# Editing a minibinder against an Oscillospiraceae N-acetyltransferase

The target is an N-acetyltransferase from Oscillospiraceae, possibly a single domain of it, and the starting design is a 76-residue minibinder. Every structure and binding outcome here is computed, and none is measured.

Target: MSLLAYSDGRVVGRIDSAVIASRFDGSKKAYLDWICVLKSYRHKGVAQKLMGALRRALKEEGIDTLVGLTASNGEAQSFYKSVPNSIMRDTGIWIDIS

Starting design: HLGVVPVDAGSVPTLRDMVRILRDELDAMARGEEPRLDVSIFYRAPATGDPAELRAHLERFLAANRADLAYYEALQ

Co-folded model of the target and the binder:
């Protein structure tokens, strides 16, 4: 699922998620794939509005879980902590398959 | 006024803008210039500030936007 943010007829950001279905029980999670904002539109609520719209769209599709790996910098952590019902609960792992 | 829309057939002008922004960003990085697109909150943002990793992420994102644009342009 992909959403675009615009202001004054111009693109100012985008958010993307991928839906993953459990082979075990068919339950669905969304994985946060991308989020970006134009630098000149930082601190104007663009990322928050993109995330809010994604959460509403996922709810409408019957998907109740959004997961992602979060950048460790303070700005990113402040953003993710501001998301309603967010929990920083597990450690991520990166495995190079090459 | 800030709006958010799904990517669909009505997104063609917006997708063209995103493709242009991403291309300009990659070109600026190739020239050693400061990027204008902020991906600092992106979940896979380079933790070490590795420019090659950021470029690879932006190239994949550009390819995704080009694919969406090509698909919806063909429907018009």
């Amino acid at each position: 699922m992909s959403l675009l943010a615009y202001s004054d007829g111009r693109v100012v950001g985008r958010i993307d998620s991928a839906v993953i279905a459990s082979r075990f029980d068919g339950s669905k999670k969304a994985y946060l794939d991308w989020i970006c904002v134009l630098k000149s539109y930082r601190h104007k609520g663009v990322a928050q509005k993109l995330m809010g719209a994604l959460r509403r769209a996922l709810k409408e599709e019957g998907i109740d879980t959004l997961v992602g790996l979060t950048a460790s910098n303070g700005e990113a952590q402040s953003f993710y902590k501001s998301v309603p019902n967010s929990i920083m609960r597990d450690t991520g792992i990166w495995i190079d398959i090459s | 006024h800030l709006g958010v829309v799904p990517v669909d057939a009505g997104s063609v002008p917006t997708l063209r803008d995103m493709v242009r922004i991403l291309r300009d960003e990659l070109d600026a990085m190739a020239r050693g210039e400061e990027p204008r697109l902020d991906v600092s909150i992106f979940y896979r943002a380079p933790a070490t500030g590795d420019p090659a990793e950021l470029r690879a992420h932006l190239e994949r994102f550009l390819a995704a936007n080009r694919a969406d644009l090509a698909y919806y342009e063909a429907l018009q």

The binder's first strand pairs with the target's N-terminal strand, setting binder V4 against target L3, A5, K49, L50 and A53. Its second strand pairs with target V37, and the following loop lies over target D33 and W34. The binder's first helix covers target V11, while its second meets target R14 and W34. Each mutant is compared with the reference, the best design so far.

## 1. P51R

Binder P51, in the second helix, has no lasting contact with the target. With P51R, predicted affinity will probably stay put. The arginine finds no partner either, which likely explains the result.

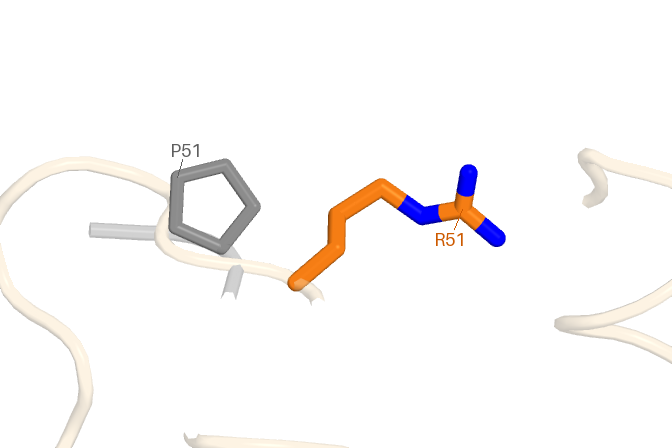
P51R, with the old side chain gray and the new one orange; target residues, blue in the close-ups, are too distant to appear here. In every panel, a dashed line is a polar contact in that particular model; some don't hold up in repeat predictions, and the text doesn't count them.

## 2. A45V

Binder A45, in a loop, only grazes target A71. Per the model, binding after A45V moves neither up nor down relative to the reference. Valine makes no persistent contact, so its extra hydrophobic surface seems to go unused.

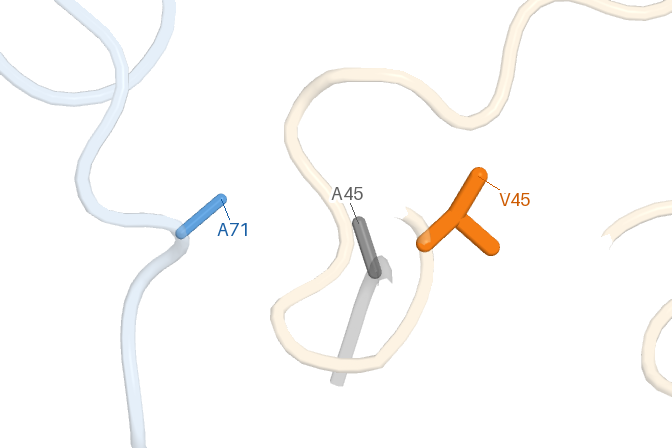
A45V beside target A71.

## 3. L2E and R44F

Binder L2 rests on target V46 and K49, and binder R44 on target W94. When L2E and R44F enter the reference, predicted binding holds steady. E2 trades the leucine's contacts for a hydrogen bond to target S7. F44 keeps target W94 and adds Y31, D33 and L69, while binder Y43 loses its packing on Y31 and D33. Gains and losses may cancel.

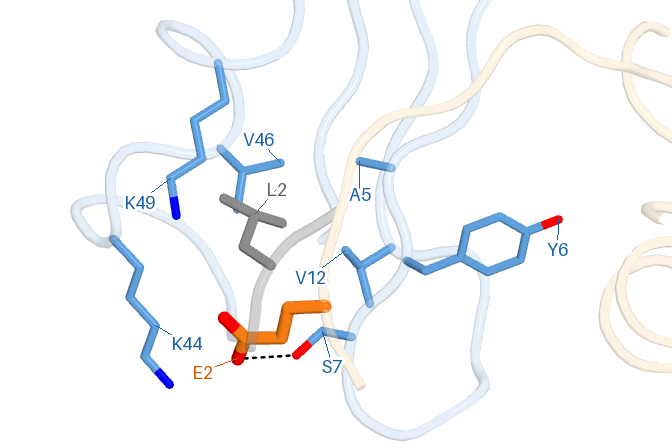
L2E near target S7, V46 and K49.

## 4. V7I

Binder V7 shares a backbone hydrogen bond with target S2 and leans on S2 and L4. I'd call V7I neutral for predicted binding. Isoleucine keeps these contacts and also reaches target L3 and R14, but valine apparently supplies enough packing already.

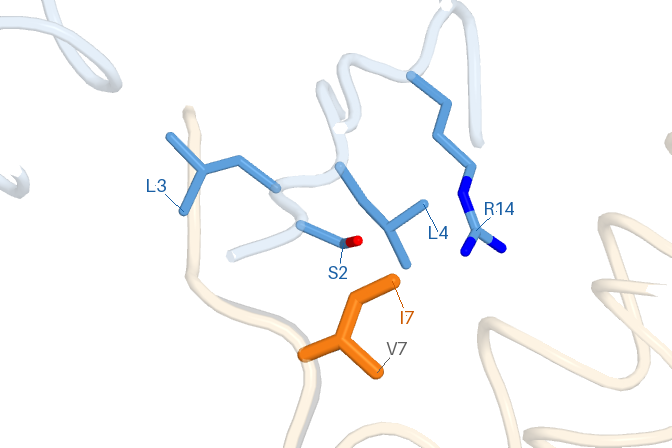
V7I among target S2, L3, L4 and R14.

## 5. R20Q

Binder R20, in the first helix, sits near another positive charge, target R10. In the event of R20Q, affinity is expected to stay put. Glutamine removes the like-charge pairing and forms no regular contact. Any repulsion is probably minor.

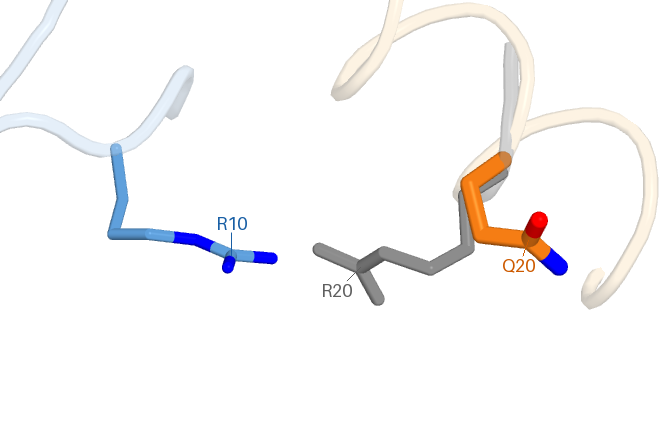
R20Q near target R10.

## 6. L37K

Binder L37, in the second strand, nestles against target C36 and L38. Per the model, binding after L37K moves downward from the reference. The mutant cannot be placed reliably on the target, so its contacts are unknown. A charged lysine plausibly suits this hydrophobic patch poorly, and L37 stays.

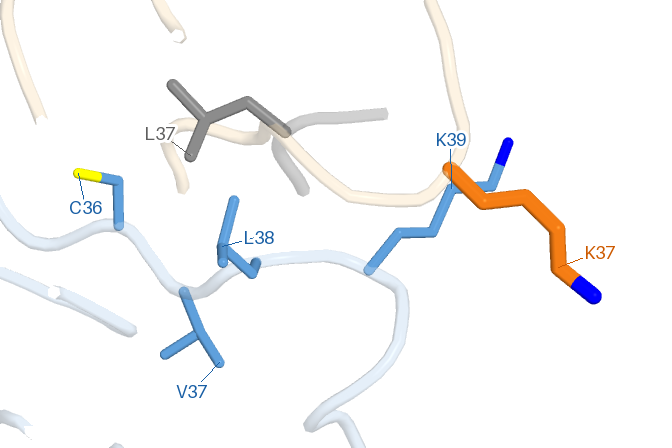
L37K, laid onto the earlier design's pose, with target C36, V37, L38 and K39.

## 7. R44N

Binder R44, the loop residue against target W94, now changes alone. When R44N is introduced, modelled binding holds steady. N44 hydrogen-bonds to the backbone of target L32, while binder I41 leaves target I35 and F79. Together with mutant 3, this suggests a tolerant position.

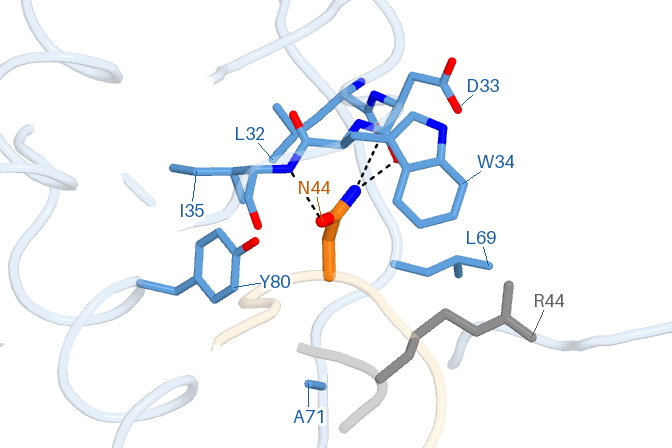
R44N, with the old binder laid onto the new pose, near target L32, D33 and W34.

## 8. H57Y

Binder H57, in the second helix, lies against target W34. On the prediction, I'd call H57Y neutral for binding. Tyrosine loses that contact, but binder L58 now meets W34 and may compensate. The starting design is still the reference.

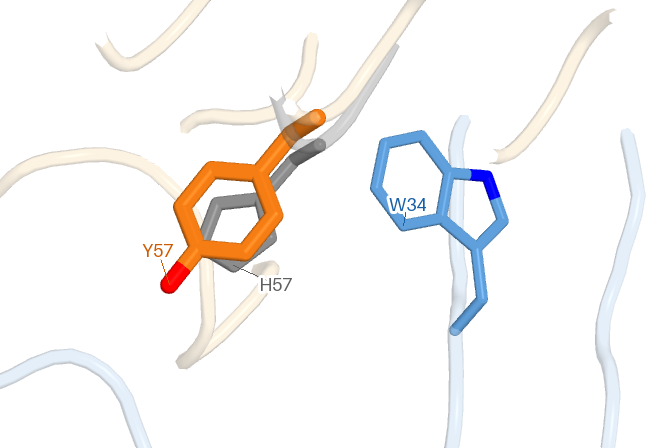
H57Y beside target W34.

## 9. V5E

Binder V5 pairs its backbone with target L4 and touches target Y6. With V5E, computed affinity will probably increase. Glutamate keeps both contacts and gains no salt bridge. Binder L58 picks up target W34, but it also does so in neutral mutants, so the contacts leave the gain unexplained. V5E is carried forward.

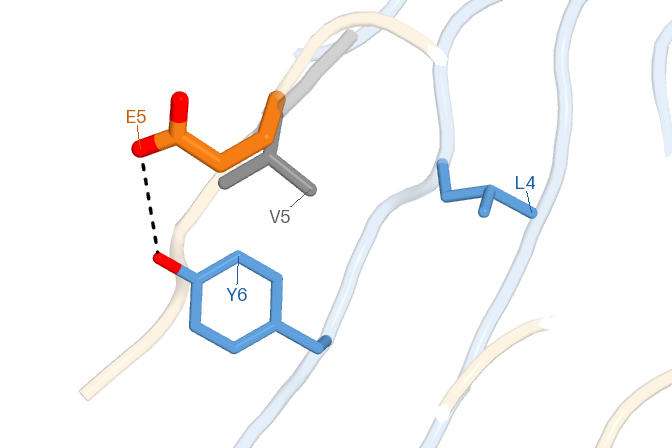
V5E alongside target L4 and Y6.

## 10. M18F and S40H

Binder M18, in the first helix, touches target V11, and binder S40, in the second strand, has a backbone hydrogen bond with target N73. Per the model, binding after M18F and S40H moves upward. F18 spreads across target L4, V11, R14 and C36. H40 pairs its backbone with target I35, and binder F42 does the same with target D33. Broader aromatic packing and longer strand pairing could each help, and neither edit is tested alone. Both join the reference.

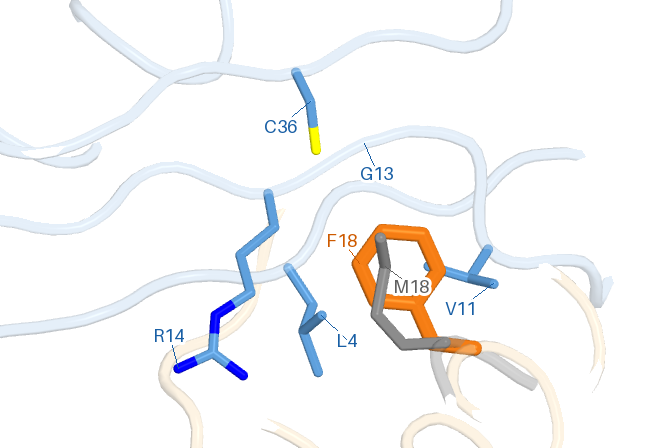
M18F among target L4, V11, R14 and C36.

## 11. P6G and F61Y

Binder P6 only brushes target S2 and L3, while binder F61, in the second helix, sits on target R14 and W34. When P6G and F61Y are introduced, predicted binding declines. G6 stays peripheral. Y61 keeps W34 and hydrogen-bonds to target R14 and D16, but binder F42 and Y43 lose their backbone bonds to target D33. That loss, or a more flexible first strand, may be the cost. Neither edit is kept.

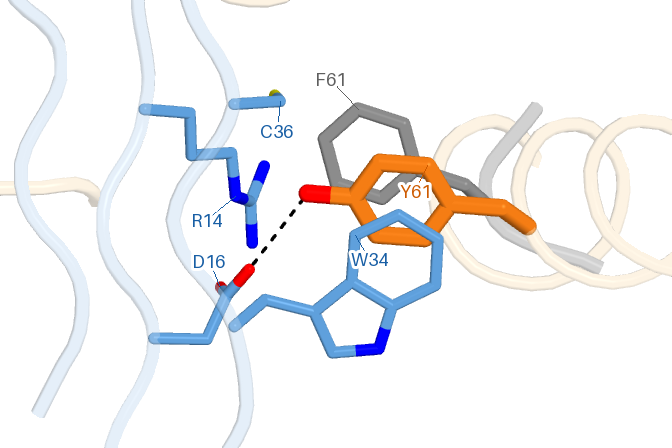
F61Y with target R14, D16, W34 and C36.

## 12. R23E

Binder R23, in the first helix, has no regular partner on the target. I'd call R23E a heavy loser for predicted binding. E23 has no partner either, yet binder F18 loses target L4 and C36, and binder H40 loses its backbone bond to target I35. The charge reversal may disturb the binder's fold or placement, though direct contacts cannot show how. R23 stays.

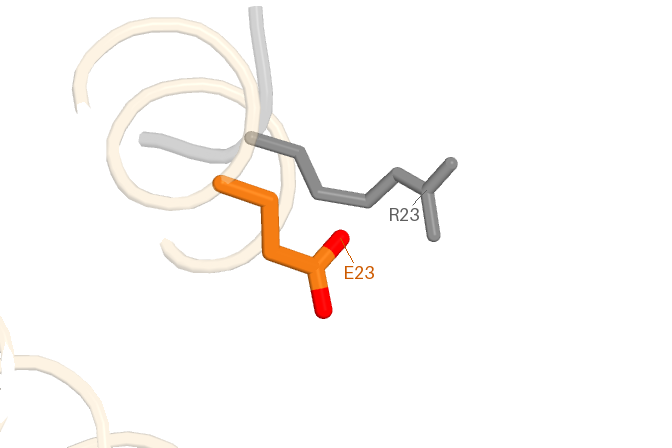
R23E, with no target residue near enough to draw.

## 13. F42M

Binder F42 lies among target L32, D33, W34, I35 and Y80, with a backbone bond to D33. In the event of F42M, affinity is expected to decrease. Methionine retains only W34 and I35, and the backbone bond goes. A broad, rigid ring probably seats this loop better than a flexible chain does, and F42 stays.

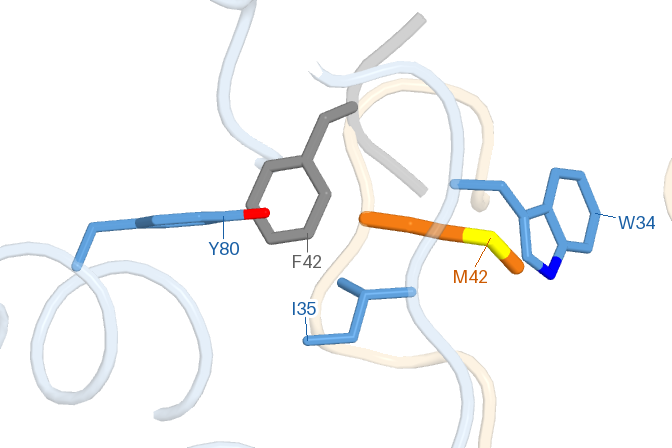
F42M, with the old binder laid onto the new pose, near target W34, I35 and Y80.

## 14. L2F

Binder L2 still rests on target V46 and K49. Per the model, binding after L2F moves sharply downward. F2 keeps both contacts and adds target A5, but binder F42 and Y43 lose their backbone bonds to target D33. Since glutamate is tolerated here in mutant 3, albeit alongside R44F, the trouble may be a bulky ring shifting the binder. L2 stays.

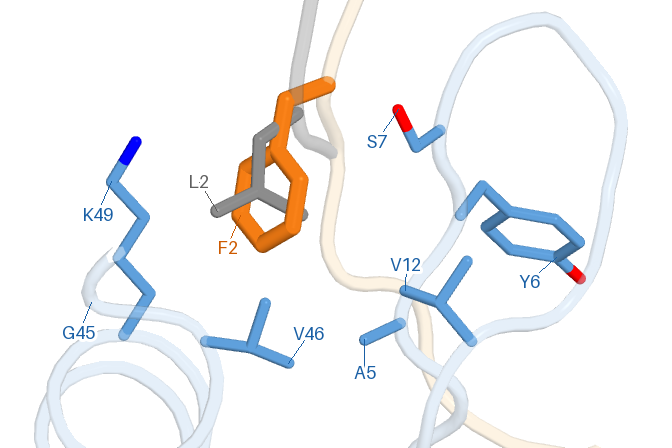
L2F near target A5, V46 and K49.

## 15. T14L

Binder T14, in the first helix, touches target L4 and V11. When T14L is introduced into the reference, predicted binding improves. Leucine keeps V11 and exchanges L4 for target Y6. A longer, nonpolar side chain likely suits these neighbors, and leucine also favors helices more than threonine does. T14L is carried forward.

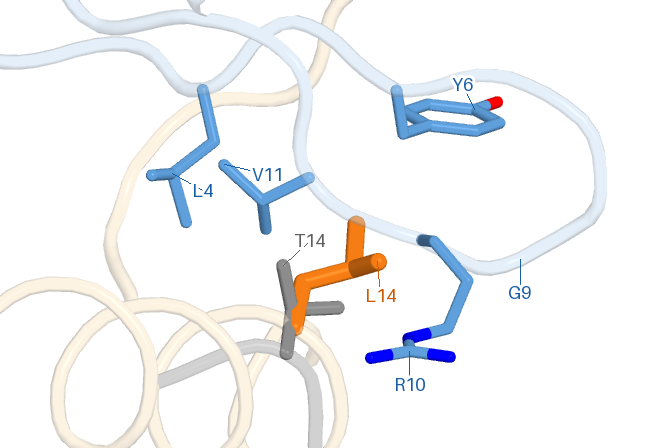
T14L among target L4, Y6 and V11.

## 16. R36E and F61M

Binder R36 pairs its backbone with target K39, and binder F61 contacts target R14, D16 and W34. I'd call R36E with F61M a big loser for modelled binding. E36 keeps the pairing and adds hydrogen bonds to target S40. M61 touches target W34 and C36 but gives up R14 and D16, and binder H40 loses its backbone bond to target I35. These losses may outweigh the new bonds, though the two edits cannot be judged separately. Neither is kept.

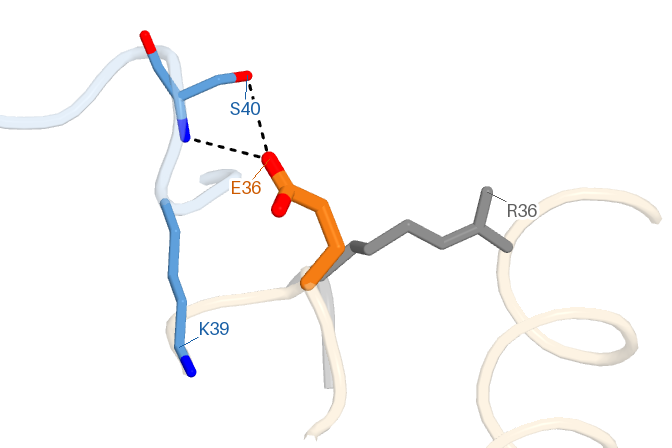
R36E beside target K39 and S40.

## The final design

The best design is mutant 15, carrying V5E, T14L, M18F and S40H. It is predicted to bind far better than the start, and its interface is modelled with confidence.

Final design: HLGVEPVDAGSVPLLRDFVRILRDELDAMARGEEPRLDVHIFYRAPATGDPAELRAHLERFLAANRADLAYYEALQ

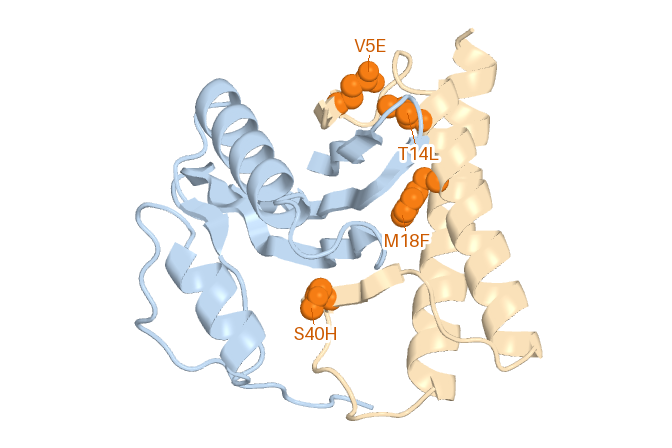
The final complex, with the target pale blue, the binder pale orange and the side chains that differ from the start as orange spheres.

## What this target wants

The predictions favor backbone pairing along two stretches: binder G3, E5 and V7 with target Y6, L4 and S2, and binder residues 36 to 43 with target K39, V37, I35 and D33. Every losing mutant with a usable pose gives up a backbone bond to D33 or I35.

Around this pairing, they favor hydrophobic side chains on the binder: leucine at 14 against target Y6 and V11, leucine at 37 against target C36 and L38, and phenylalanine at 42 among target W34, I35 and Y80. Phenylalanine at 18 and histidine at 40 are favored as a pair, and glutamate at 5 for unclear reasons. Binder V4 is well packed but untested. Binder F61 looks worth keeping, although it is only ever replaced alongside another edit.

The predictions argue against lysine at binder position 37, methionine at 42, phenylalanine at 2 and glutamate at 23, even though that last position has no lasting target contact. The substitutions tried at 7, 20, 44, 45, 51 and 57 change little. Added local contacts do not appear to pay when they come at the expense of the backbone pairing.